# Editing an antibody Fv against NrdH-redoxin

The target is NrdH-redoxin, a small redox protein. Its binding site combines helix surfaces with loops rich in polar side chains and accessible backbone.

Target: MATKIIVYTKNNCPNCMRAKMLLDSCPVEVEIVEKNIEESIEAYDECVNKYESNTAPTFRINGRTIMGFNEGEIMNVLGL

Starting Fv: VH: QITLKESGPTLVKPTQTLTLTCTVSGFSVSSYQVHWIRQPPGKALEWLGVIFGSGSTRYNAAFMSRLTITKDNSKNQVVLTMNNMDPVDTATYYCARSSLISGSLDYWGQGTLVTVSS VL: DIQMTQSPSSLSASVGDRVTITCKASQDITNYVAWYQQKPGKAPKLLIYDGSILATGVPDRFSGSGYGTDFTFTISSLQPEDIATYFCQQWLSFQFTFGQGTKLEIK

Folding the sequences together gives this model.
Amino acid sequence: MATKIIVYTKNNCPNCMRAKMLLDSCPVEVEIVEKNIEESIEAYDECVNKYESNTAPTFRINGRTIMGFNEGEIMNVLGL
Amino acid sequence: QITLKESGPTLVKPTQTLTLTCTVSGFSVSSYQVHWIRQPPGKALEWLGVIFGSGSTRYNAAFMSRLTITKDNSKNQVVLTMNNMDPVDTATYYCARSSLISGSLDYWGQGTLVTVSS
Amino acid sequence: DIQMTQSPSSLSASVGDRVTITCKASQDITNYVAWYQQKPGKAPKLLIYDGSILATGVPDRFSGSGYGTDFTFTISSLQPEDIATYFCQQWLSFQFTFGQGTKLEIK
Repeated sequence: MATKIIVYTKNNCPNCMRAKMLLDSCPVEVEIVEKNIEESIEAYDECVNKYESNTAPTFRINGRTIMGFNEGEIMNVLGL
Repeated sequence: QITLKESGPTLVKPTQTLTLTCTVSGFSVSSYQVHWIRQPPGKALEWLGVIFGSGSTRYNAAFMSRLTITKDNSKNQVVLTMNNMDPVDTATYYCARSSLISGSLDYWGQGTLVTVSS
Repeated sequence: DIQMTQSPSSLSASVGDRVTITCKASQDITNYVAWYQQKPGKAPKLLIYDGSILATGVPDRFSGSGYGTDFTFTISSLQPEDIATYFCQQWLSFQFTFGQGTKLEIK
């Protein structure tokens, strides 16, 4: 039922804060897993190498990777 | 010490294929994204494409029909191939690395001028 | 594609002056903008990333600001070694585009 969302974040990241606020206010049920790429080598490797991103935040939602805070794309993937 | 260096021919005739090699040191191309960018004399920089640590690529749509980027992880080299060169393709060609935590390009090669003329 | 429109195309200023260069994005790119310095005959050098964060080793007289579509790059007190071309770059969704550049000269 809850959509699982992985959010890759970094330190001192205003868009990461905006992303968390957006997802916290989301009208669909979501489960958020935050992974800080500066605090975890595994998170960095997942974000940069596995999912081929160079932007924070990066989202994994329903098998898709969304690079950067793109509110329209995030809402679209969530069916909103 | 992180370095990138472009090598290859400096003169190419129209219709020929350009092949440039970016040799890197101080980081692994299996872990970092490497980009190709060019700058025609006196003009703006143009992004050509990127190769990811995985080997996947993305290209600028304007160039994708004649552009291929490949790499050799064991040699720490990234190769640009550009078909059907034209005098308008005369430019300094750079390879560059994406920043660790942003899409900005934090290390650049010195560039190599490629002239396309008869 | 996202266009980056940079202004002015050139400017001339005196040592100690405050210099301001702007870029306008054709759509909202949040803060996904970087600023580069390119000295004649040299490769570009990253100065500012994520709109406002100084790259390592860059003097604090350089700064960047802006969010959305309008971005500003500032040199607070121009130095002789700052003669260069400066340009912005955006990377939203791997649609990398560069501003046309601003050639900075010292009087």

Every structure and binding outcome here is computed, not measured. Numbering is sequential along each chain. Binder residues carry VH or VL, and unprefixed residues are the target's. Each variant is built on the best design so far, called the reference.

## VH I101V + VL F96Y

VH I101 rests against K10 and I37, while VL F96 grazes N54. Benchmarked against the reference, this variant ranks higher for predicted binding, and both edits stay. The valine keeps a backbone hydrogen bond to K10 and trades I37 for E38. The tyrosine hydrogen-bonds to N54, a plausible source of the gain.

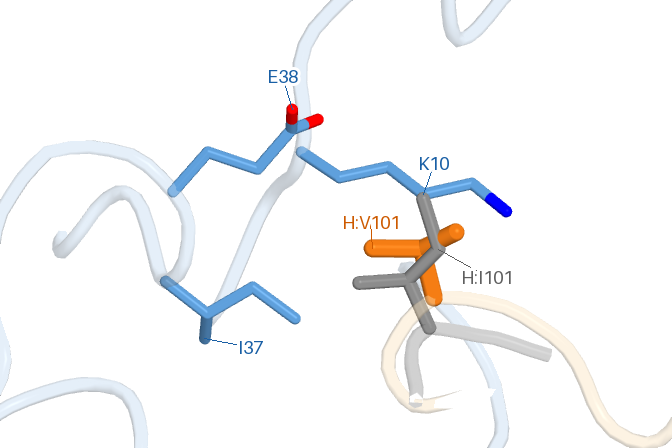
VH I101V near K10, I37 and E38, with the old side chain gray, the new orange and target residues blue. Dashes in these pictures mark polar contacts in a single prediction; some don't hold up in repeat predictions, and the text doesn't count them.

## VH R58Y+S102Q+G103Y + VL Y32I

VH R58 and VH S102 make only glancing contacts. VH G103 bonds backbone to backbone with N54, and VL Y32 bonds to N15 and the A56 and F69 backbones. The combination is likely a major setback. No reliable pose emerges, perhaps because the glycine's space is crowded and the light-chain tyrosine is gone.

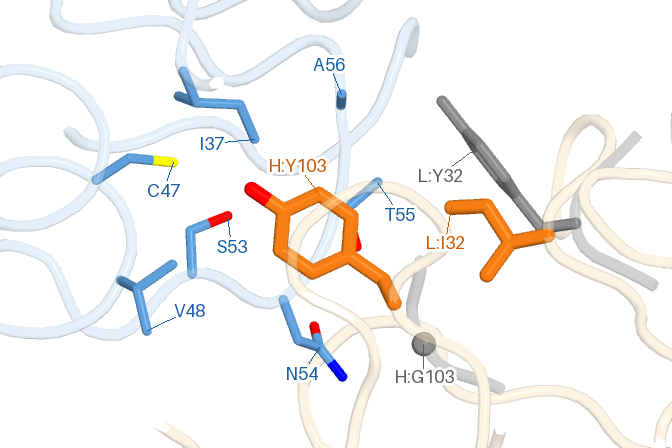
VL Y32I and VH G103Y near N54, T55 and A56.

## VH V101D+G103T + VL D50Q+I53T

VH V101 and VL D50 engage K10, VH G103 pairs with N54, and VL I53 skims N12. Probably, these edits leave the Fv binding far less tightly. Its placement is uncertain, but removing the K10 salt bridge and putting an acid near E38 could both hurt.

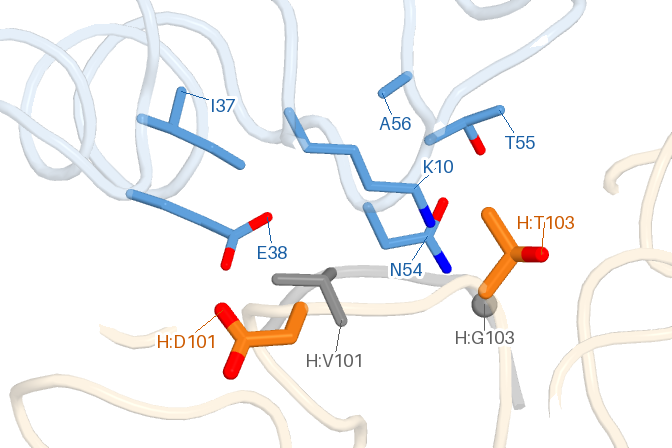
VH V101D+G103T overlaid on the reference pose, near K10, E38 and N54.

## VH Y32F+L100R + VL L92I

Only VH L100 has a steady contact, with Y44. For binding, these edits are predicted to be beneficial, and all carry forward. The arginine still lies against Y44, the phenylalanine brushes it, and VL I92 stays clear of the target. These contacts don't readily explain the gain.

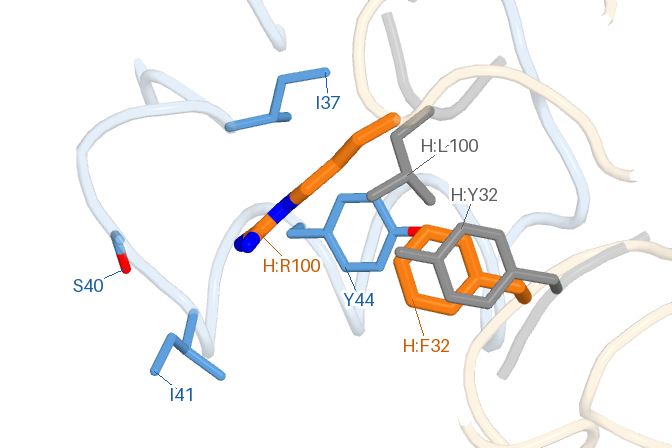
VH Y32F+L100R near I37, I41 and Y44.

## VH S31T+R100F+V101I

VH S31 and VH R100 contact Y44, while VH V101 meets K10 and E38. With these edits present, the Fv's hold is expected to loosen. The threonine reaches N49 and the isoleucine gains neighbors, but the phenylalanine leaves Y44 for I37 and E38. That rearrangement may cost more than it earns.

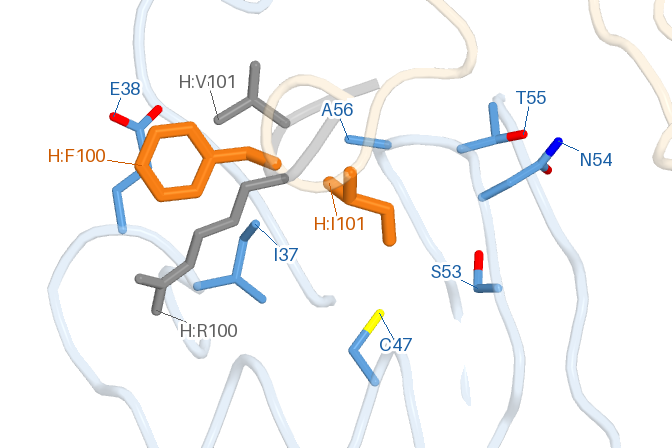
VH R100F+V101I near I37, E38, T55 and A56.

## VH S54T + VL F94R

VH S54 grazes N49 and E52, and VL F94 covers S53, N54 and M67. Against the reference, the variant ranks lower for predicted binding. The threonine settles on N49, but the arginine finds no steady partner, so lost aromatic packing is a reasonable suspect.

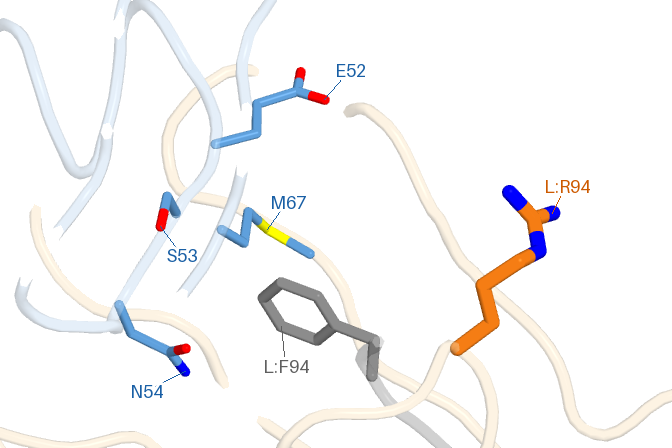
VL F94R near S53, N54 and M67.

## VH S102D + VL F94R

VH S102 lightly touches K10 and N54, and VL F94 leans on S53, N54 and M67. This pair is likely a large step backward. The aspartate forms a salt bridge with K10, apparently too little to offset an unengaged arginine and shifted VH Q33 contacts.

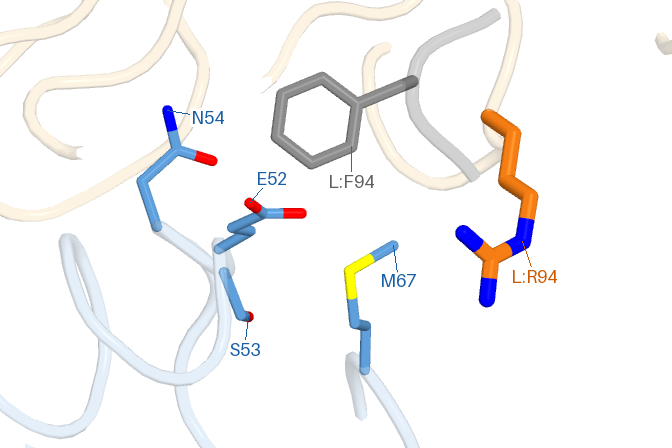
VL F94R beside E52, S53, N54 and M67.

## VH F52Y+S54T

VH F52 sits against E52, while VH S54 skims N49 and E52. The pair probably leaves binding much weaker. The tyrosine stays on E52, the threonine meets N49, and VH R58 gains a salt bridge to E52. VH Q33 loses its bond to the S53 backbone, though that hardly explains so large a drop.

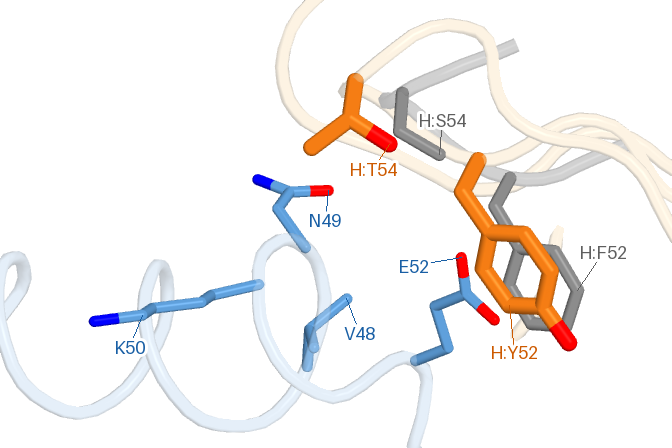
VH F52Y+S54T near N49 and E52.

## VH F52Y+S54T + VL W91Y

The same pair returns with an edit to VL W91, which brushes N54 and T55. The trio is predicted to benefit binding and joins the reference. Comparison with the previous variant isolates VL W91Y as the difference in this background. Its own contacts remain faint, so the smaller ring may help the Fv settle: VH F32 now rests on Y44, and VH Q33 bonds to the V48 backbone.

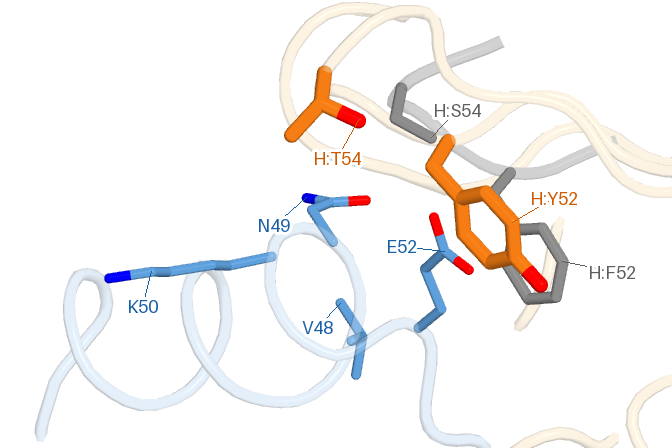
VH F52Y+S54T beside V48, N49 and E52.

## VH Y52V+R58L+S99D + VL D50L

VH Y52 and VH R58 engage E52, VH S99 bonds to Y44, and VL D50 pairs with K10. With these edits, the modelled hold loosens sharply. No dependable pose results, plausibly because leucine can sustain neither salt bridge.

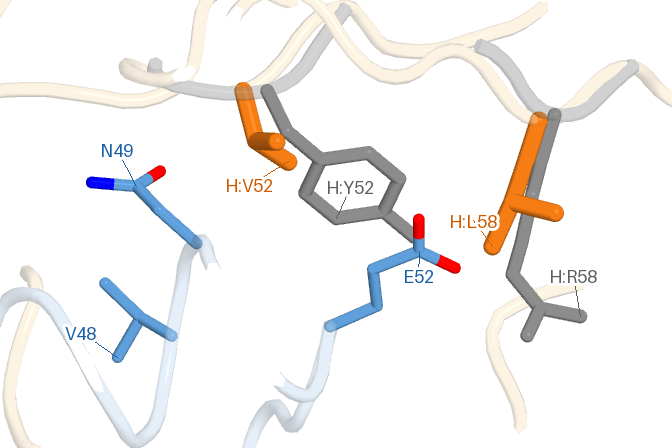
VH Y52V+R58L overlaid on the reference pose, near N49 and E52.

## VH S30T+S98I+R100Y

Both serines touch the target lightly, while VH R100 lies on Y44 and bonds to the I37 backbone. Compared with the reference, the variant ranks far lower for predicted binding. The isoleucine reaches N54 and the tyrosine keeps Y44. Losing the I37 bond, along with VH S99's bond to Y44, may be the cost.

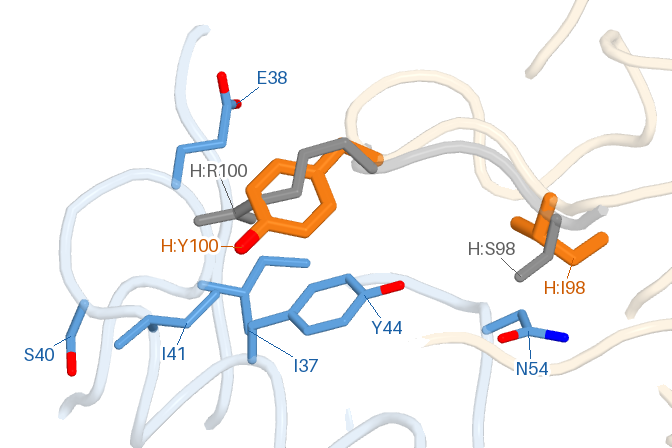
VH S98I+R100Y near I37, Y44 and N54.

## VH S31I+R100I

VH S31 bonds through its backbone to N49, and VH R100 spans I37 and Y44. This is likely a substantial setback. Both isoleucines contact Y44, but the I37 bond disappears, as do bonds from VH Q33 and VH S99. Hydrophobic contact seems a poor substitute.

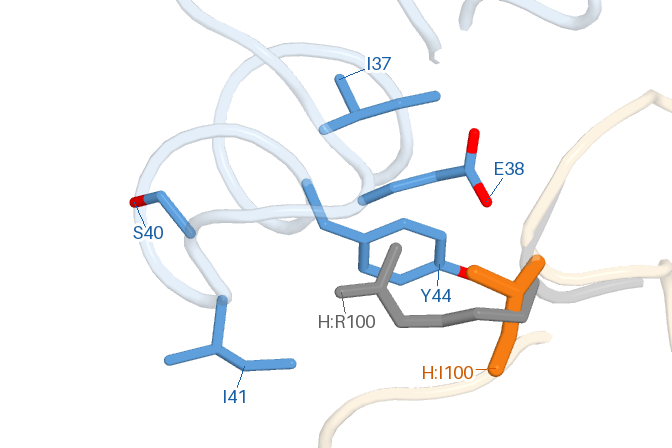
VH R100I near I37, E38 and Y44.

## VH S30I+R58L+G103S + VL Y32F

VH S30 grazes D45 and N49, VH R58 pairs with E52, VH G103 bonds to N54, and VL Y32 bonds to N15 and A56. Probably, the variant binds far less tightly. Its pose is unresolved, and the missing charge, missing tyrosine hydroxyl and replaced glycine are all possible causes.

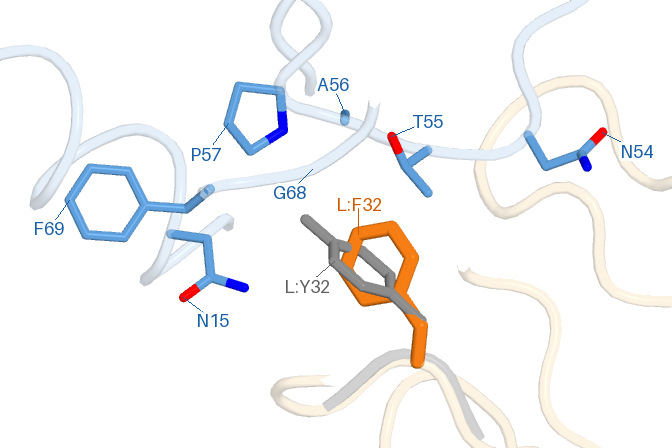
VL Y32F overlaid on the reference pose, near N15, T55 and A56.

## VH R100P+S102E + VL Y32F

VH R100 contacts I37 and Y44, VH S102 skims K10 and N54, and VL Y32 links N15 and A56. For binding, these edits are predicted to be very harmful. No convincing complex forms. Proline may distort CDR-H3, and phenylalanine cannot make tyrosine's side-chain hydrogen bonds.

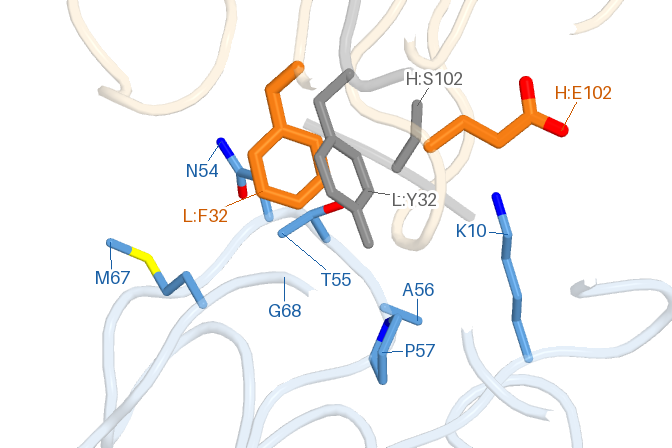
VL Y32F and VH S102E near K10, T55 and A56.

## VH S31I+S102D + VL I53S+F94R

VH S31 bonds to N49, VH S102 brushes K10 and N54, VL F94 grazes N54 and M67, and VL I53 has no steady contact. Provided all these edits are present, the hold is expected to tighten, and they are kept.

VH I31 nestles against I41, Y44 and D45, and VH D102 forms a salt bridge with K10. VL R94 bonds to the Y51 and E52 backbones, while VL S53 stays unengaged. The three contacting edits all appeared in losing variants, so context probably matters: here VH R100 is retained and VL Y91 is present.

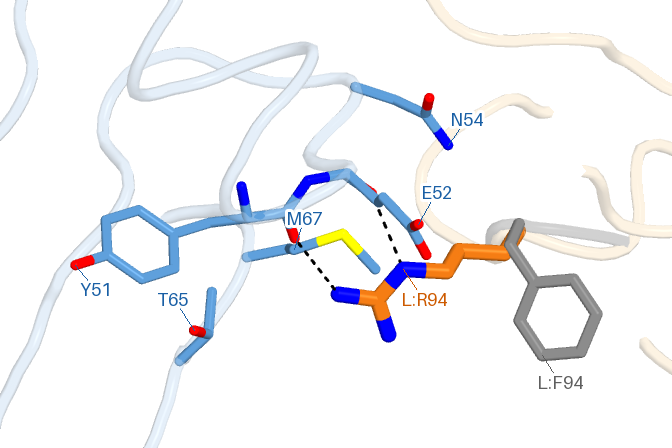
VL F94R near Y51, E52 and M67.

## VH F32Y+G53H + VL N31H

VH F32 rests on Y44, the VH G53 backbone bonds to N49, and VL N31 bonds to N15. Benchmarked against the reference, predicted binding ranks far lower. There is no trustworthy pose, though a histidine replacing glycine could crowd N49.

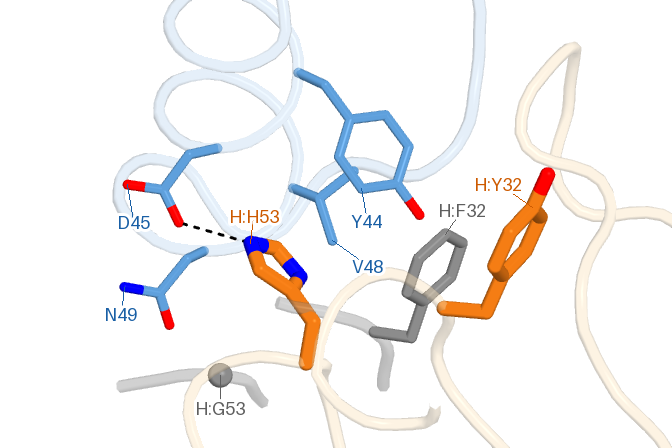
VH F32Y+G53H near Y44, V48 and N49.

## VH R58A+S99R+R100L + VL Y49V

VH R58 pairs with E52, VH S99 bonds to Y44, VH R100 grips the I37 and E38 backbones, and VL Y49 skims K10. The set is likely a severe setback. The Fv cannot be placed reliably, perhaps because both existing arginine anchors are removed.

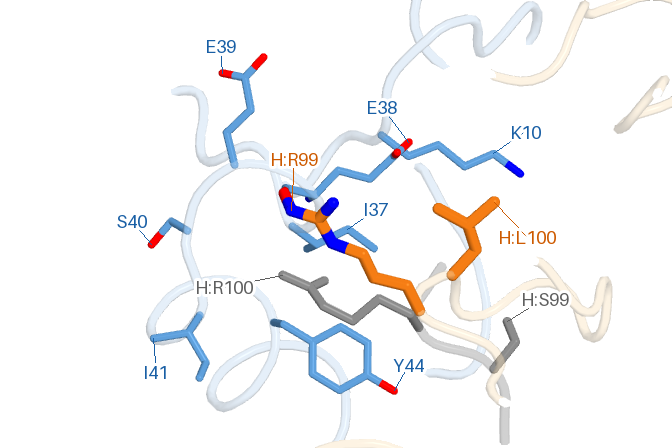
VH S99R+R100L near I37, E38 and Y44.

## The resulting design

The best design carries VH S31I+Y32F+F52Y+S54T+L100R+I101V+S102D and VL I53S+W91Y+L92I+F94R+F96Y. Its predicted binding is far better than the starting Fv's, with a confidently modelled interface.

Final Fv: VH: QITLKESGPTLVKPTQTLTLTCTVSGFSVSIFQVHWIRQPPGKALEWLGVIYGTGSTRYNAAFMSRLTITKDNSKNQVVLTMNNMDPVDTATYYCARSSRVDGSLDYWGQGTLVTVSS VL: DIQMTQSPSSLSASVGDRVTITCKASQDITNYVAWYQQKPGKAPKLLIYDGSSLATGVPDRFSGSGYGTDFTFTISSLQPEDIATYFCQQYISRQYTFGQGTKLEIK

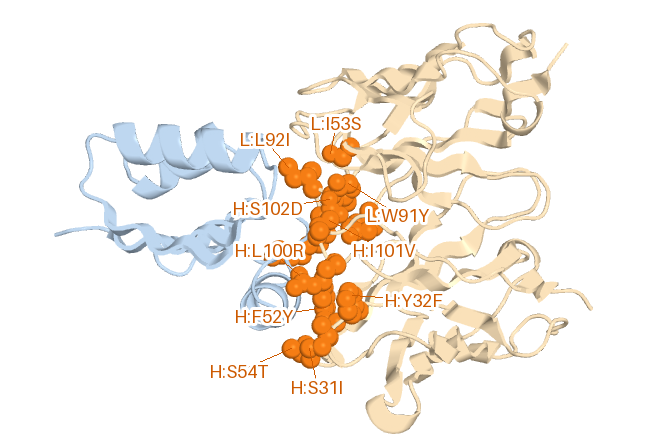
The final complex, with the target pale blue, the binder pale orange and changed side chains as orange spheres.

## What this target wants

The predictions favor complementary charges: aspartates at VL 50 and VH 102 for K10, and arginine at VH 58 for E52. Around Y44, they favor hydrophobic side chains at VH 31 and VH 32. Accessible target backbone suits hydrogen-bond donors, namely arginine at VH 100, tyrosine at VL 32 and, in a suitable background, arginine at VL 94. Near N54, they favor tyrosines at VL 91 and VL 96.

They argue against enlarging the glycines at VH 53 and VH 103, removing the salt bridges, or replacing VH R100 or VL Y32. These warnings come from combined edits, so individual blame remains uncertain. For the same reason, an edit from a losing variant can be worth retrying with different neighbors.